Q: The target is a MalT-like TPR region domain-containing protein from leotiomyceta, possibly a single domain of it: MALGPKHTSTLFIVNNLGNFYANQGKLAEAEAMYSRVLQGYKMAIGPELLYSYIPALNTMFAFGDLFSRTDHKDMAKVIYIRALSGYTTV

The starting binder is a nanobody, numbered sequentially along its chain: EVQLVESGGGLVQTGGSLRLSCTASGSISKFLYIGWYRQVPGTQYELVAGILLGFIAGYEDSVKGRFTISRDNAKNTLYLQMNSLKPEDTGMYYCAGRKSILSPSSWGQGTQVTVSS

Predicted structure:
């Protein structure tokens, strides 16, 4: 079942909340928001199409920044490379 | 506390394949991320492959195209399918992950992979 524009706008807002929390140093809250966004896009368009969907790639990048800030540098690198691959195929 | 137990390591010739398994004592779906690390004695741990939220997979450059990570929530098991193995892939392979970005890591005991020429 395809998601309507209203659900897409909701996930966009949730991503912005994640960014807001990350800027405040509220890392657990940011994690929860970014996780919700990626799960939402997976449900909407499936895991394969998610890798080429710009809003989902933007959230992966933000998640990578969260990993980098919390000294999970190896996971940050892996996620950044995953997102970069998606950007270069769009 | 979730415990991780690796299996499937062994001796294999160059070009061969192995499948590593990592079984969790609790629900593996509760991991924010979980992955496979490897270490040759005297070196740092290297993340080989990781999976975020159970569906976003990423790979270290040297294994991309040869290794595949997957997670089976029903079996509480993380897999690493390793194809086209090279002597450089020799090392102790560990399953490790976190339930959240601020929680401590869970680590398995490791399983040895030895790739002969």
């Amino acid at each position: 079942m395809a998601l309507g524009p209203k659900h897409t706008s909701t996930l966009f807002i949730v991503n912005n909340l994640g960014n807001f929390y990350a800027n405040q140093g509220k890392l657990a809250e940011a994690e929860a928001m970014y996780s919700r966004v990626l799960q939402g896009y997976k449900m909407a368009i499936g895991p394969e199409l998610l890798y080429s969907y710009i809003p989902a790639l933007n959230t992966m990048f933000a998640f990578g920044d969260l990993f980098s800030r919390t000294d999970h540098k190896d996971m940050a690198k892996v996620i950044y490379i995953r997102a970069l691959s998606g950007y270069t195929t769009v | 506390e979730v415990q991780l137990v690796e299996s499937g390591g062994g001796l294999v010739q160059t070009g061969g394949s192995l499948r590593l398994s990592c079984t969790a004592s609790g629900s593996i779906s509760k991991f924010l991320y979980i992955g496979w690390y490897r270490q040759v004695p005297g070196t740092q741990y290297e993340l080989v492959a990781g999976i975020l939220l159970g569906f976003i997979a990423g790979y270290e450059d040297s294994v991309k195209g040869r290794f595949t990570i997957s997670r089976d929530n029903a079996k509480n098991t993380l897999y690493l399918q390793m194809n086209s193995l090279k002597p450089e892939d020799t090392g102790m392979y560990y399953c490790a992950g976190r339930k959240s970005i601020l929680s401590p890591s869970s680590w398995g005991q490791g399983t040895q992979v030895t790739v002969s020429s």

A: Every structure and change in binding described here is a computed prediction, not a measurement.

Q: How does F to G at position 55, in CDR2, affect predicted affinity?

A: It decreases sharply, so the starting design remains the baseline. The binder's F55 lies against the target's L38, Q39 and K42. Glycine keeps the backbone hydrogen bond to the target's Y51 but has no side chain to cover that patch, which probably explains the loss.

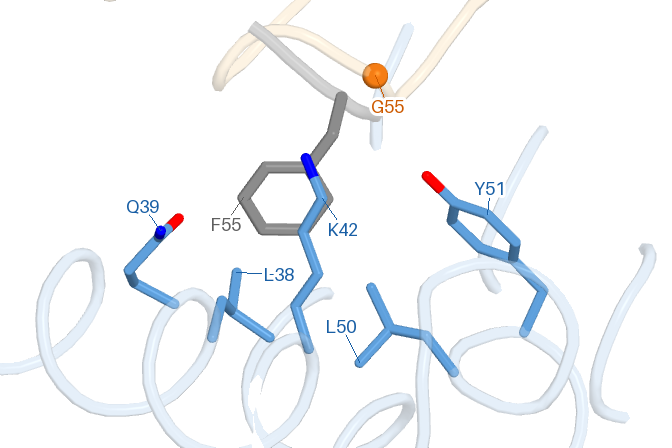
F to G at position 55 near the target's L38, Q39 and K42, with the old side chain gray, the new orange and target residues blue. Each close-up shows one of several predicted models, with close polar atoms joined by dashes; the description keeps to bonds found in a majority of the models.

Q: Is the variant with I to M at position 34, in CDR1, predicted to outperform the baseline?

A: Yes, and it becomes the baseline. Neither side chain makes lasting contact with the target. The neighboring binder residue Y33 gains a hydrogen bond to the target's H72, so the benefit may be indirect.

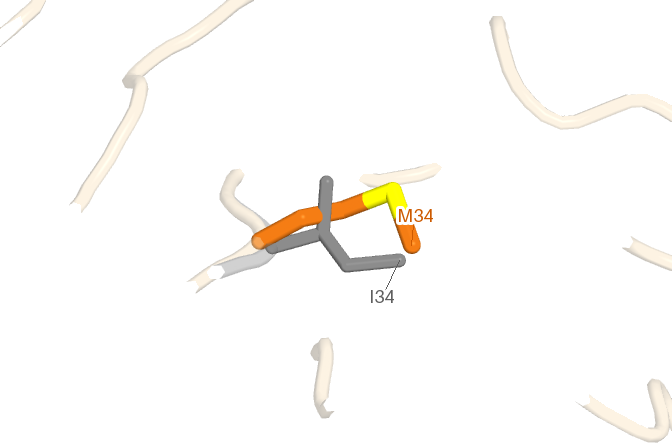
I to M at position 34, with no target residue near enough to draw.

Q: Describe the change in predicted affinity from G to W at position 50, in CDR2.

A: It holds about steady, and glycine stays. Glycine only grazes the target's M75 and V78, while tryptophan rests against both and reaches I79 and R82. The added contact brings no clear gain.

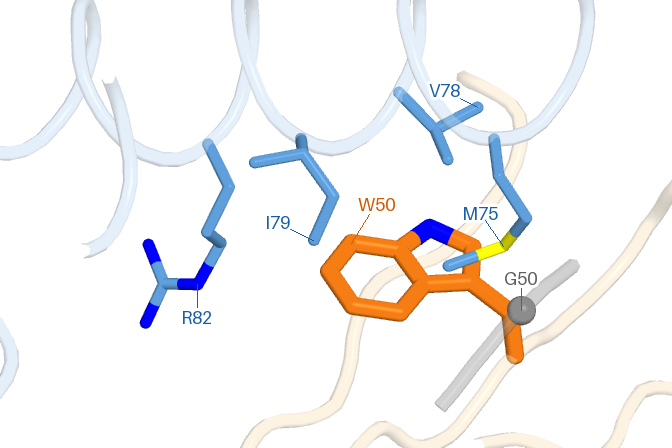
G to W at position 50, beside the target's M75, V78, I79 and R82.

Q: Is the variant with F to L at position 55 a stronger binder in the predictions?

A: No, weaker, so phenylalanine stays. Leucine keeps the target's K42 and the backbone bond to Y51 but loses L38, Q39 and L50. Although hydrophobic, it seems too small to replace the broad ring.

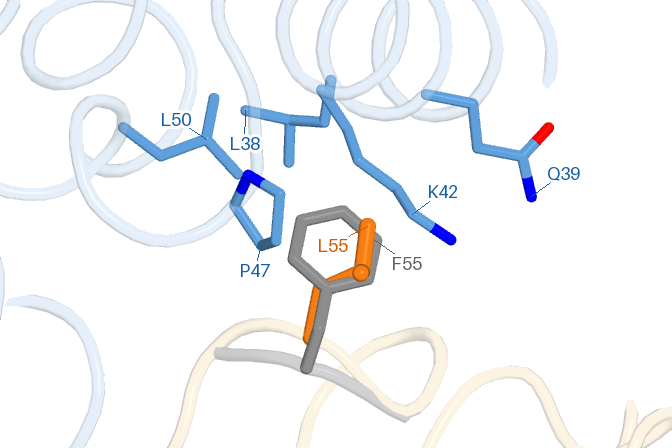
F to L at position 55, with the target's L38, Q39, K42 and L50.

Q: Evaluate the effect of I to S at position 101, in CDR3.

A: Predicted affinity increases, making this the baseline. Isoleucine touches the target's E31, L66 and F67, with a backbone hydrogen bond to E31. Serine gives up the hydrophobic contacts but adds a side-chain hydrogen bond to E31 and a backbone one to H72. A small hydroxyl group plausibly suits the acidic E31 better. The binder's framework Y37 also regains a hydrogen bond to the target's D74.

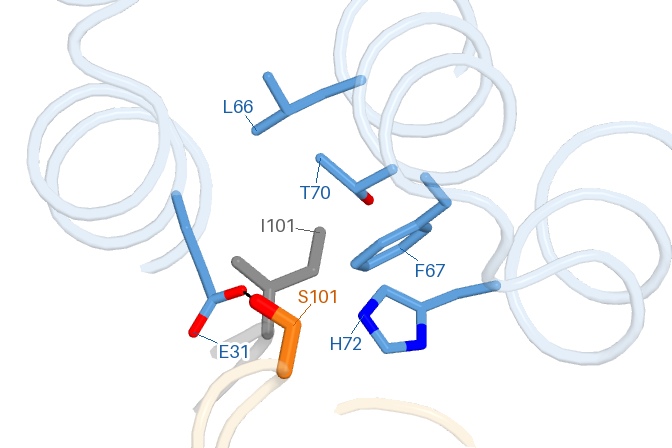
I to S at position 101, among the target's E31, L66, F67 and H72.

Q: Does L to I at position 52, in CDR2, outperform the baseline in modelled binding?

A: No, they perform alike, and leucine stays. Both isomers sit against the target's hydrophobic F67, V78 and I79. Isoleucine also reaches M75, with no clear benefit in this background.

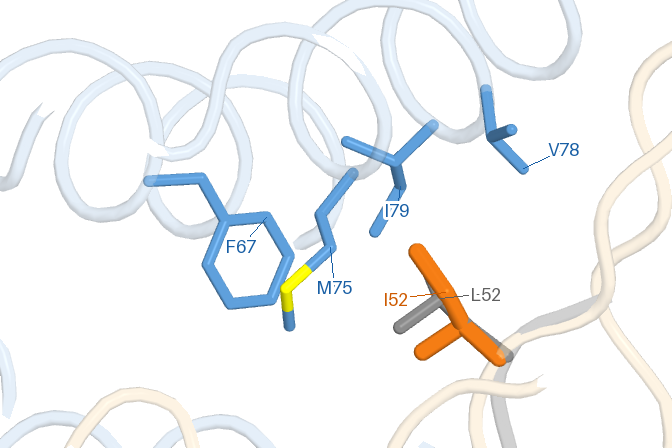
L to I at position 52, with the target's F67, M75, V78 and I79.

Q: What happens to predicted affinity with Y to N at position 33 in CDR1, G to P at position 50 and F to L at position 55 together?

A: It falls steeply, and none is kept. Asparagine retains the target's M75 and adds F67, proline settles against M75 and V78, and leucine loses L38 and L50. The binder's Y37 also loses its bond to the target's D74. The leucine is unfavorable alone, but each mutation's share here is unknown.

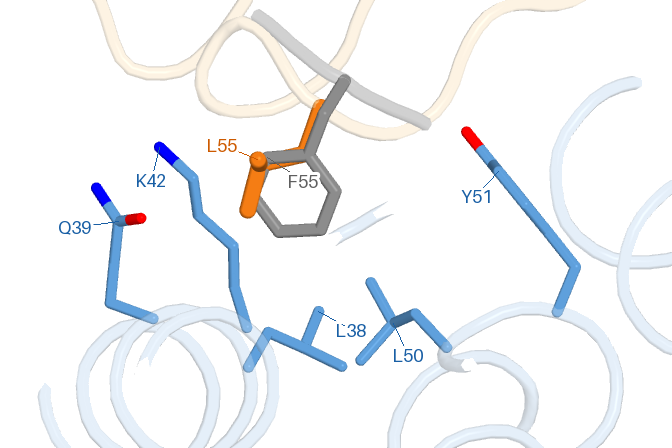
F to L at position 55, near the target's L38, Q39, K42, L50 and Y51.

Q: Is a variant combining L to R at position 32 in CDR1, G to N at position 50 and I to W at position 56 in CDR2 predicted to bind more strongly?

A: No, far more weakly, so the baseline stands. Arginine forms a salt bridge with the target's E31 but abandons F67 and M75. Asparagine, like glycine, only skims the surface. Tryptophan trades the target's L38 and I79 for L50, Y51 and L57. Lost hydrophobic contact may outweigh the salt bridge, though no mutation can be singled out.

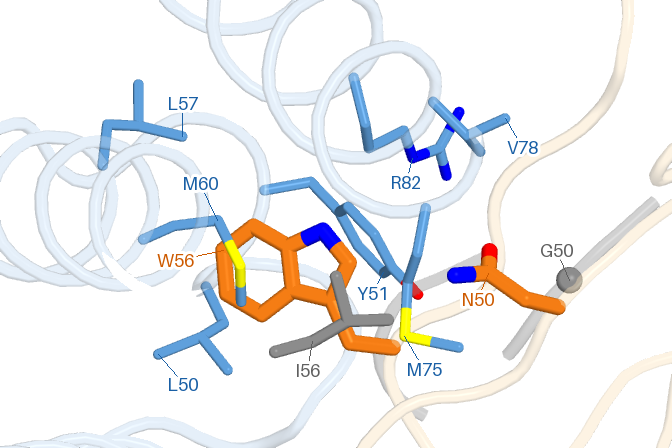
I to W at position 56 and G to N at position 50, with target residues including Y51, M60, V78 and R82.

Q: Evaluate three CDR2 mutations together: L to G at position 52, L to E at position 53 and F to L at position 55.

A: Predicted affinity decreases greatly, and all are dropped. The complex cannot be placed reliably, so the new contacts are unknown. The original residues cover a largely hydrophobic stretch including the target's L38, L50, F67 and I79. Shrinking side chains and adding a charge there plausibly undermines the fit.

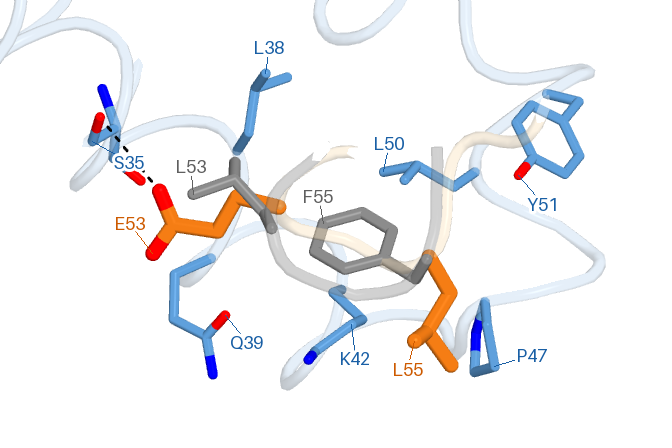
F to L at position 55 and L to E at position 53, near the target's S35, L38, Q39 and K42.

Q: Is a variant with Y to M at position 33, L to I at position 52 and R to Y at position 98 in CDR3 expected to outperform the baseline?

A: Yes, and all three enter the baseline. Methionine keeps the target's M75 and adds F67 and H72, isoleucine adds M75, and tyrosine lies against H72 where arginine touched M75. The group may fit this mostly nonpolar patch more snugly, but this comparison cannot divide the credit.

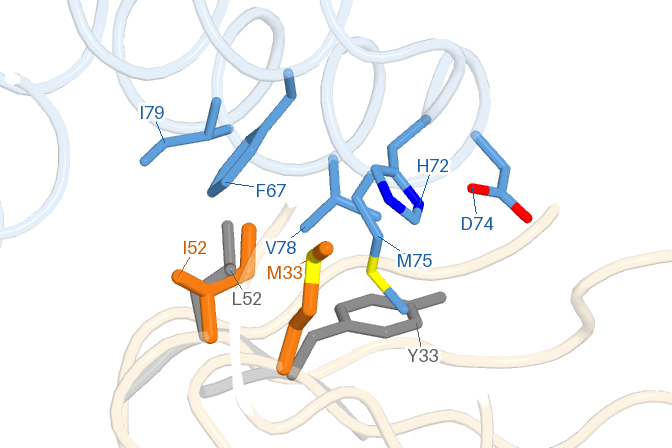
L to I at position 52 and Y to M at position 33, around the target's F67, H72, M75 and I79.

Q: Describe the change in predicted affinity from L to F at position 53.

A: It falls, so leucine stays. Phenylalanine keeps the target's S35, L38 and Q39 and adds F63, but the binder's F55 loses the target's L38. The larger ring may displace that important neighbor.

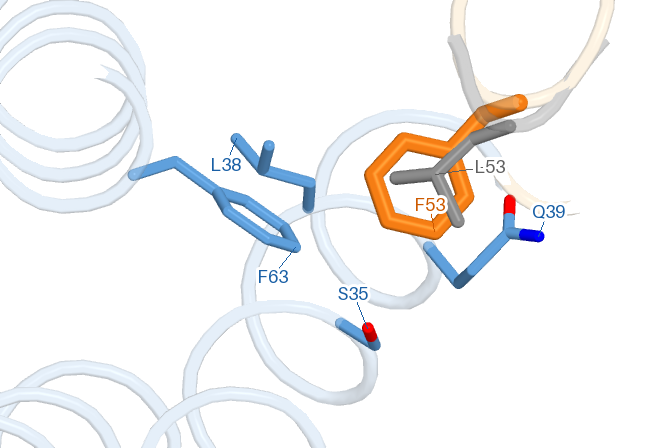
L to F at position 53, with the target's S35, L38, Q39 and F63.

Q: Does L to F at position 32 give a stronger predicted binder?

A: No, a much weaker one, and it is dropped. Both side chains meet the target's E31, F63 and F67, while the binder's I52 loses the target's M75. Crowding is possible, but the contacts do not explain so large a loss.

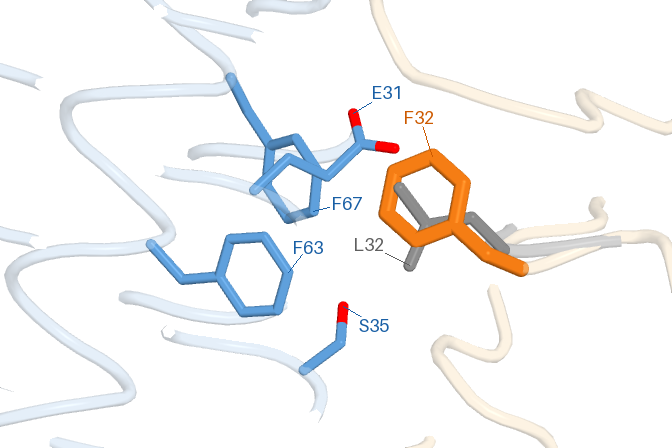
L to F at position 32, beside the target's E31, F63 and F67.

Q: Evaluate the effect of G to K at position 58, in CDR2.

A: Predicted affinity decreases sharply, so glycine remains. It just brushes the target's V78, whereas lysine presses against V78 and I81. A charge beside these hydrophobic residues may be costly, or the backbone may need glycine's flexibility.

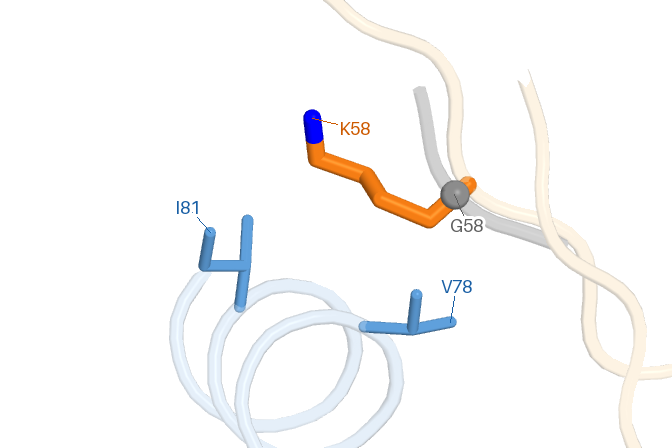
G to K at position 58, with the target's V78 and I81.

Q: Does L to I at position 32 outperform the baseline in the predictions?

A: No, they are about level, and leucine stays. Isoleucine keeps only the target's F67, but the binder's L53 picks up F63 and its S100 hydrogen-bonds to E31, which may compensate.

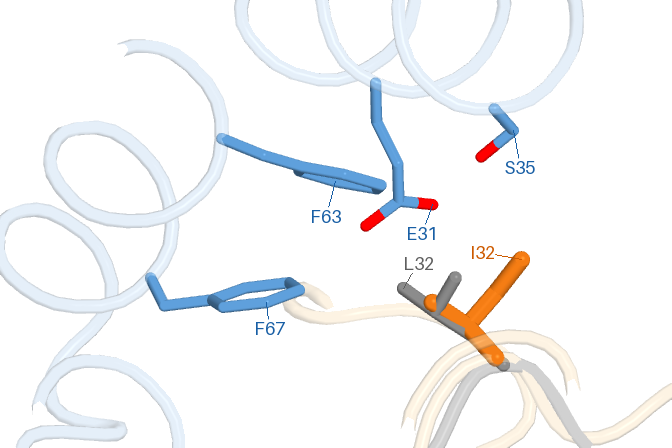
L to I at position 32, near the target's E31, F63 and F67.

Q: How does predicted affinity change with L to N at position 102, in CDR3?

A: It holds roughly steady, and the baseline is unchanged. Leucine touches the target's L27, A28 and T70, while asparagine has no persistent contact. That patch apparently contributes little.

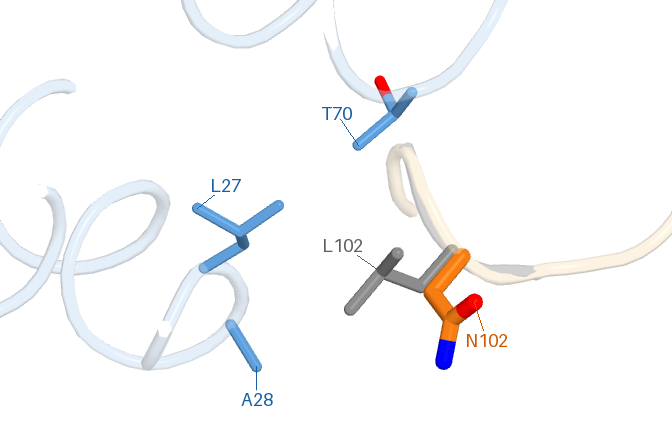
L to N at position 102, with the target's L27, A28 and T70.

Q: Is the variant with I to N at position 56 expected to bind more strongly?

A: No, more weakly, so isoleucine stays. It nestles against the target's M60, I79 and R82. Asparagine exchanges these for a hydrogen bond to the target's Y51, which seems not to repay the lost hydrophobic contact.

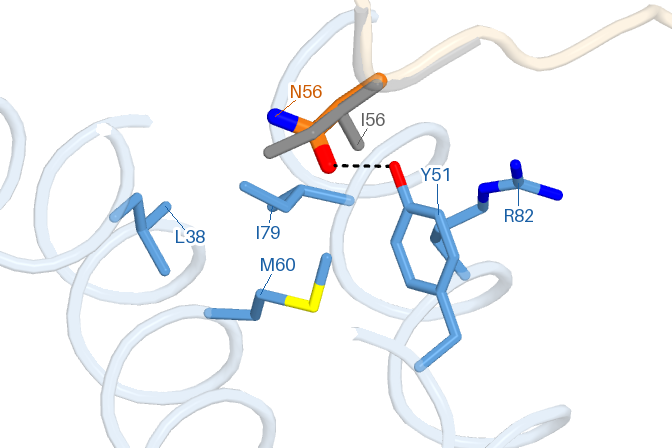
I to N at position 56, among the target's Y51, M60, I79 and R82.

Q: Evaluate the effect of I to L at position 52.

A: Predicted affinity decreases, and isoleucine is retained. Leucine keeps the target's F67 and I79 and gains F63 but loses M75 and V78, while the binder's M33 loses the target's H72. The isomers tied earlier, so the preference seems to depend on the accompanying M33, Y98 or both.

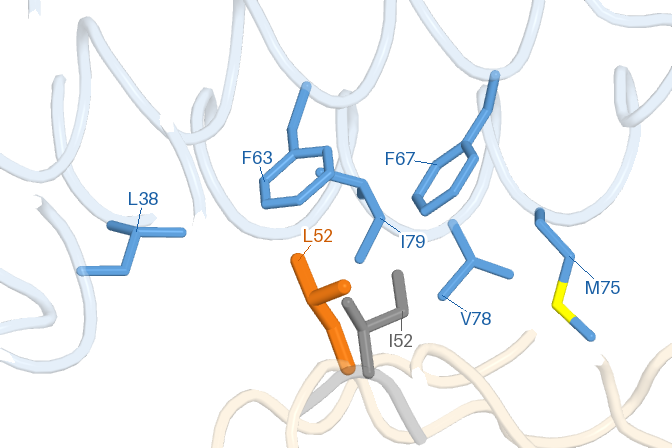
I to L at position 52, with the target's F63, F67, M75, V78 and I79.

Q: Is G to Y at position 50 predicted to outperform the baseline?

A: No, it underperforms badly and is dropped. Tyrosine contacts the target's M75, but the binder's I52 loses the target's V78, and its I56 loses I79 and R82. The ring may unsettle these neighbors. Tryptophan was tolerated on an earlier baseline, so size alone is not the explanation.

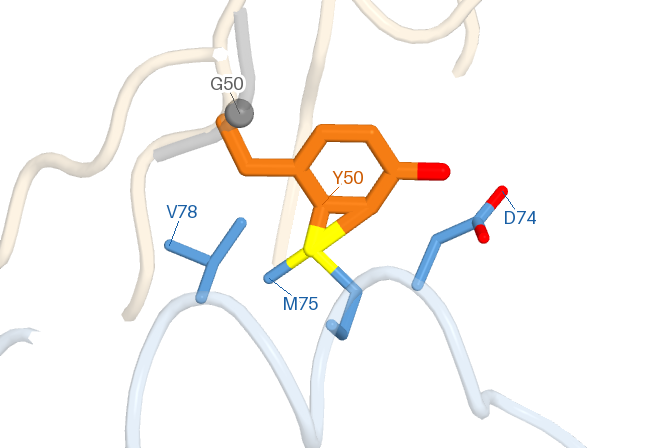
G to Y at position 50, beside the target's D74, M75 and V78.

Q: Which design is best overall?

A: The baseline with M33, M34, I52, Y98 and S101, which is predicted to bind far better than the start: EVQLVESGGGLVQTGGSLRLSCTASGSISKFLMMGWYRQVPGTQYELVAGIILGFIAGYEDSVKGRFTISRDNAKNTLYLQMNSLKPEDTGMYYCAGYKSSLSPSSWGQGTQVTVSS

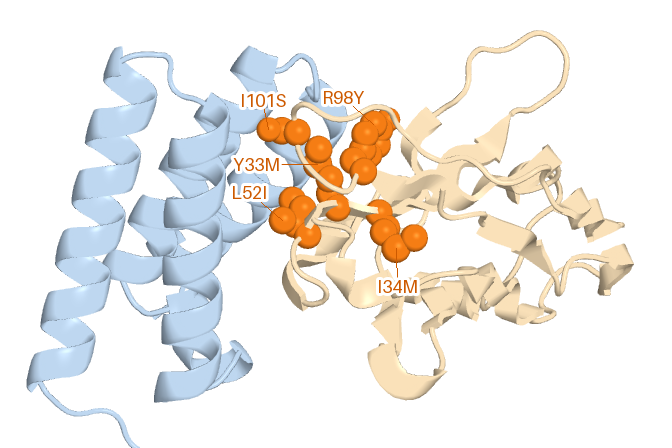
The final complex, with the target pale blue, the binder pale orange and side chains that differ from the start as orange spheres.

Q: What does this target want from a binder?

A: The predictions favor close-fitting hydrophobic side chains across its helices. Binder position 55 needs a broad ring against the target's L38, K42 and L50. Aliphatic residues suit binder positions 32, 52, 53 and 56, covering the target's L38, M60, F63, F67, M75, V78 and I79. Isoleucine is preferred at 52 alongside M33 and Y98, which both meet the target's H72.

Polar contacts are favored from the binder's S101 to the target's E31 and H72, and its Y37 bonds to the target's D74. Methionine at 34 appears to help indirectly, while position 102 tolerates a polar replacement.

The predictions argue against shrinking position 55, phenylalanine at 32 or 53, asparagine at 56 and lysine at 58. Glycine is enough at 50, where no replacement tried improves predicted binding.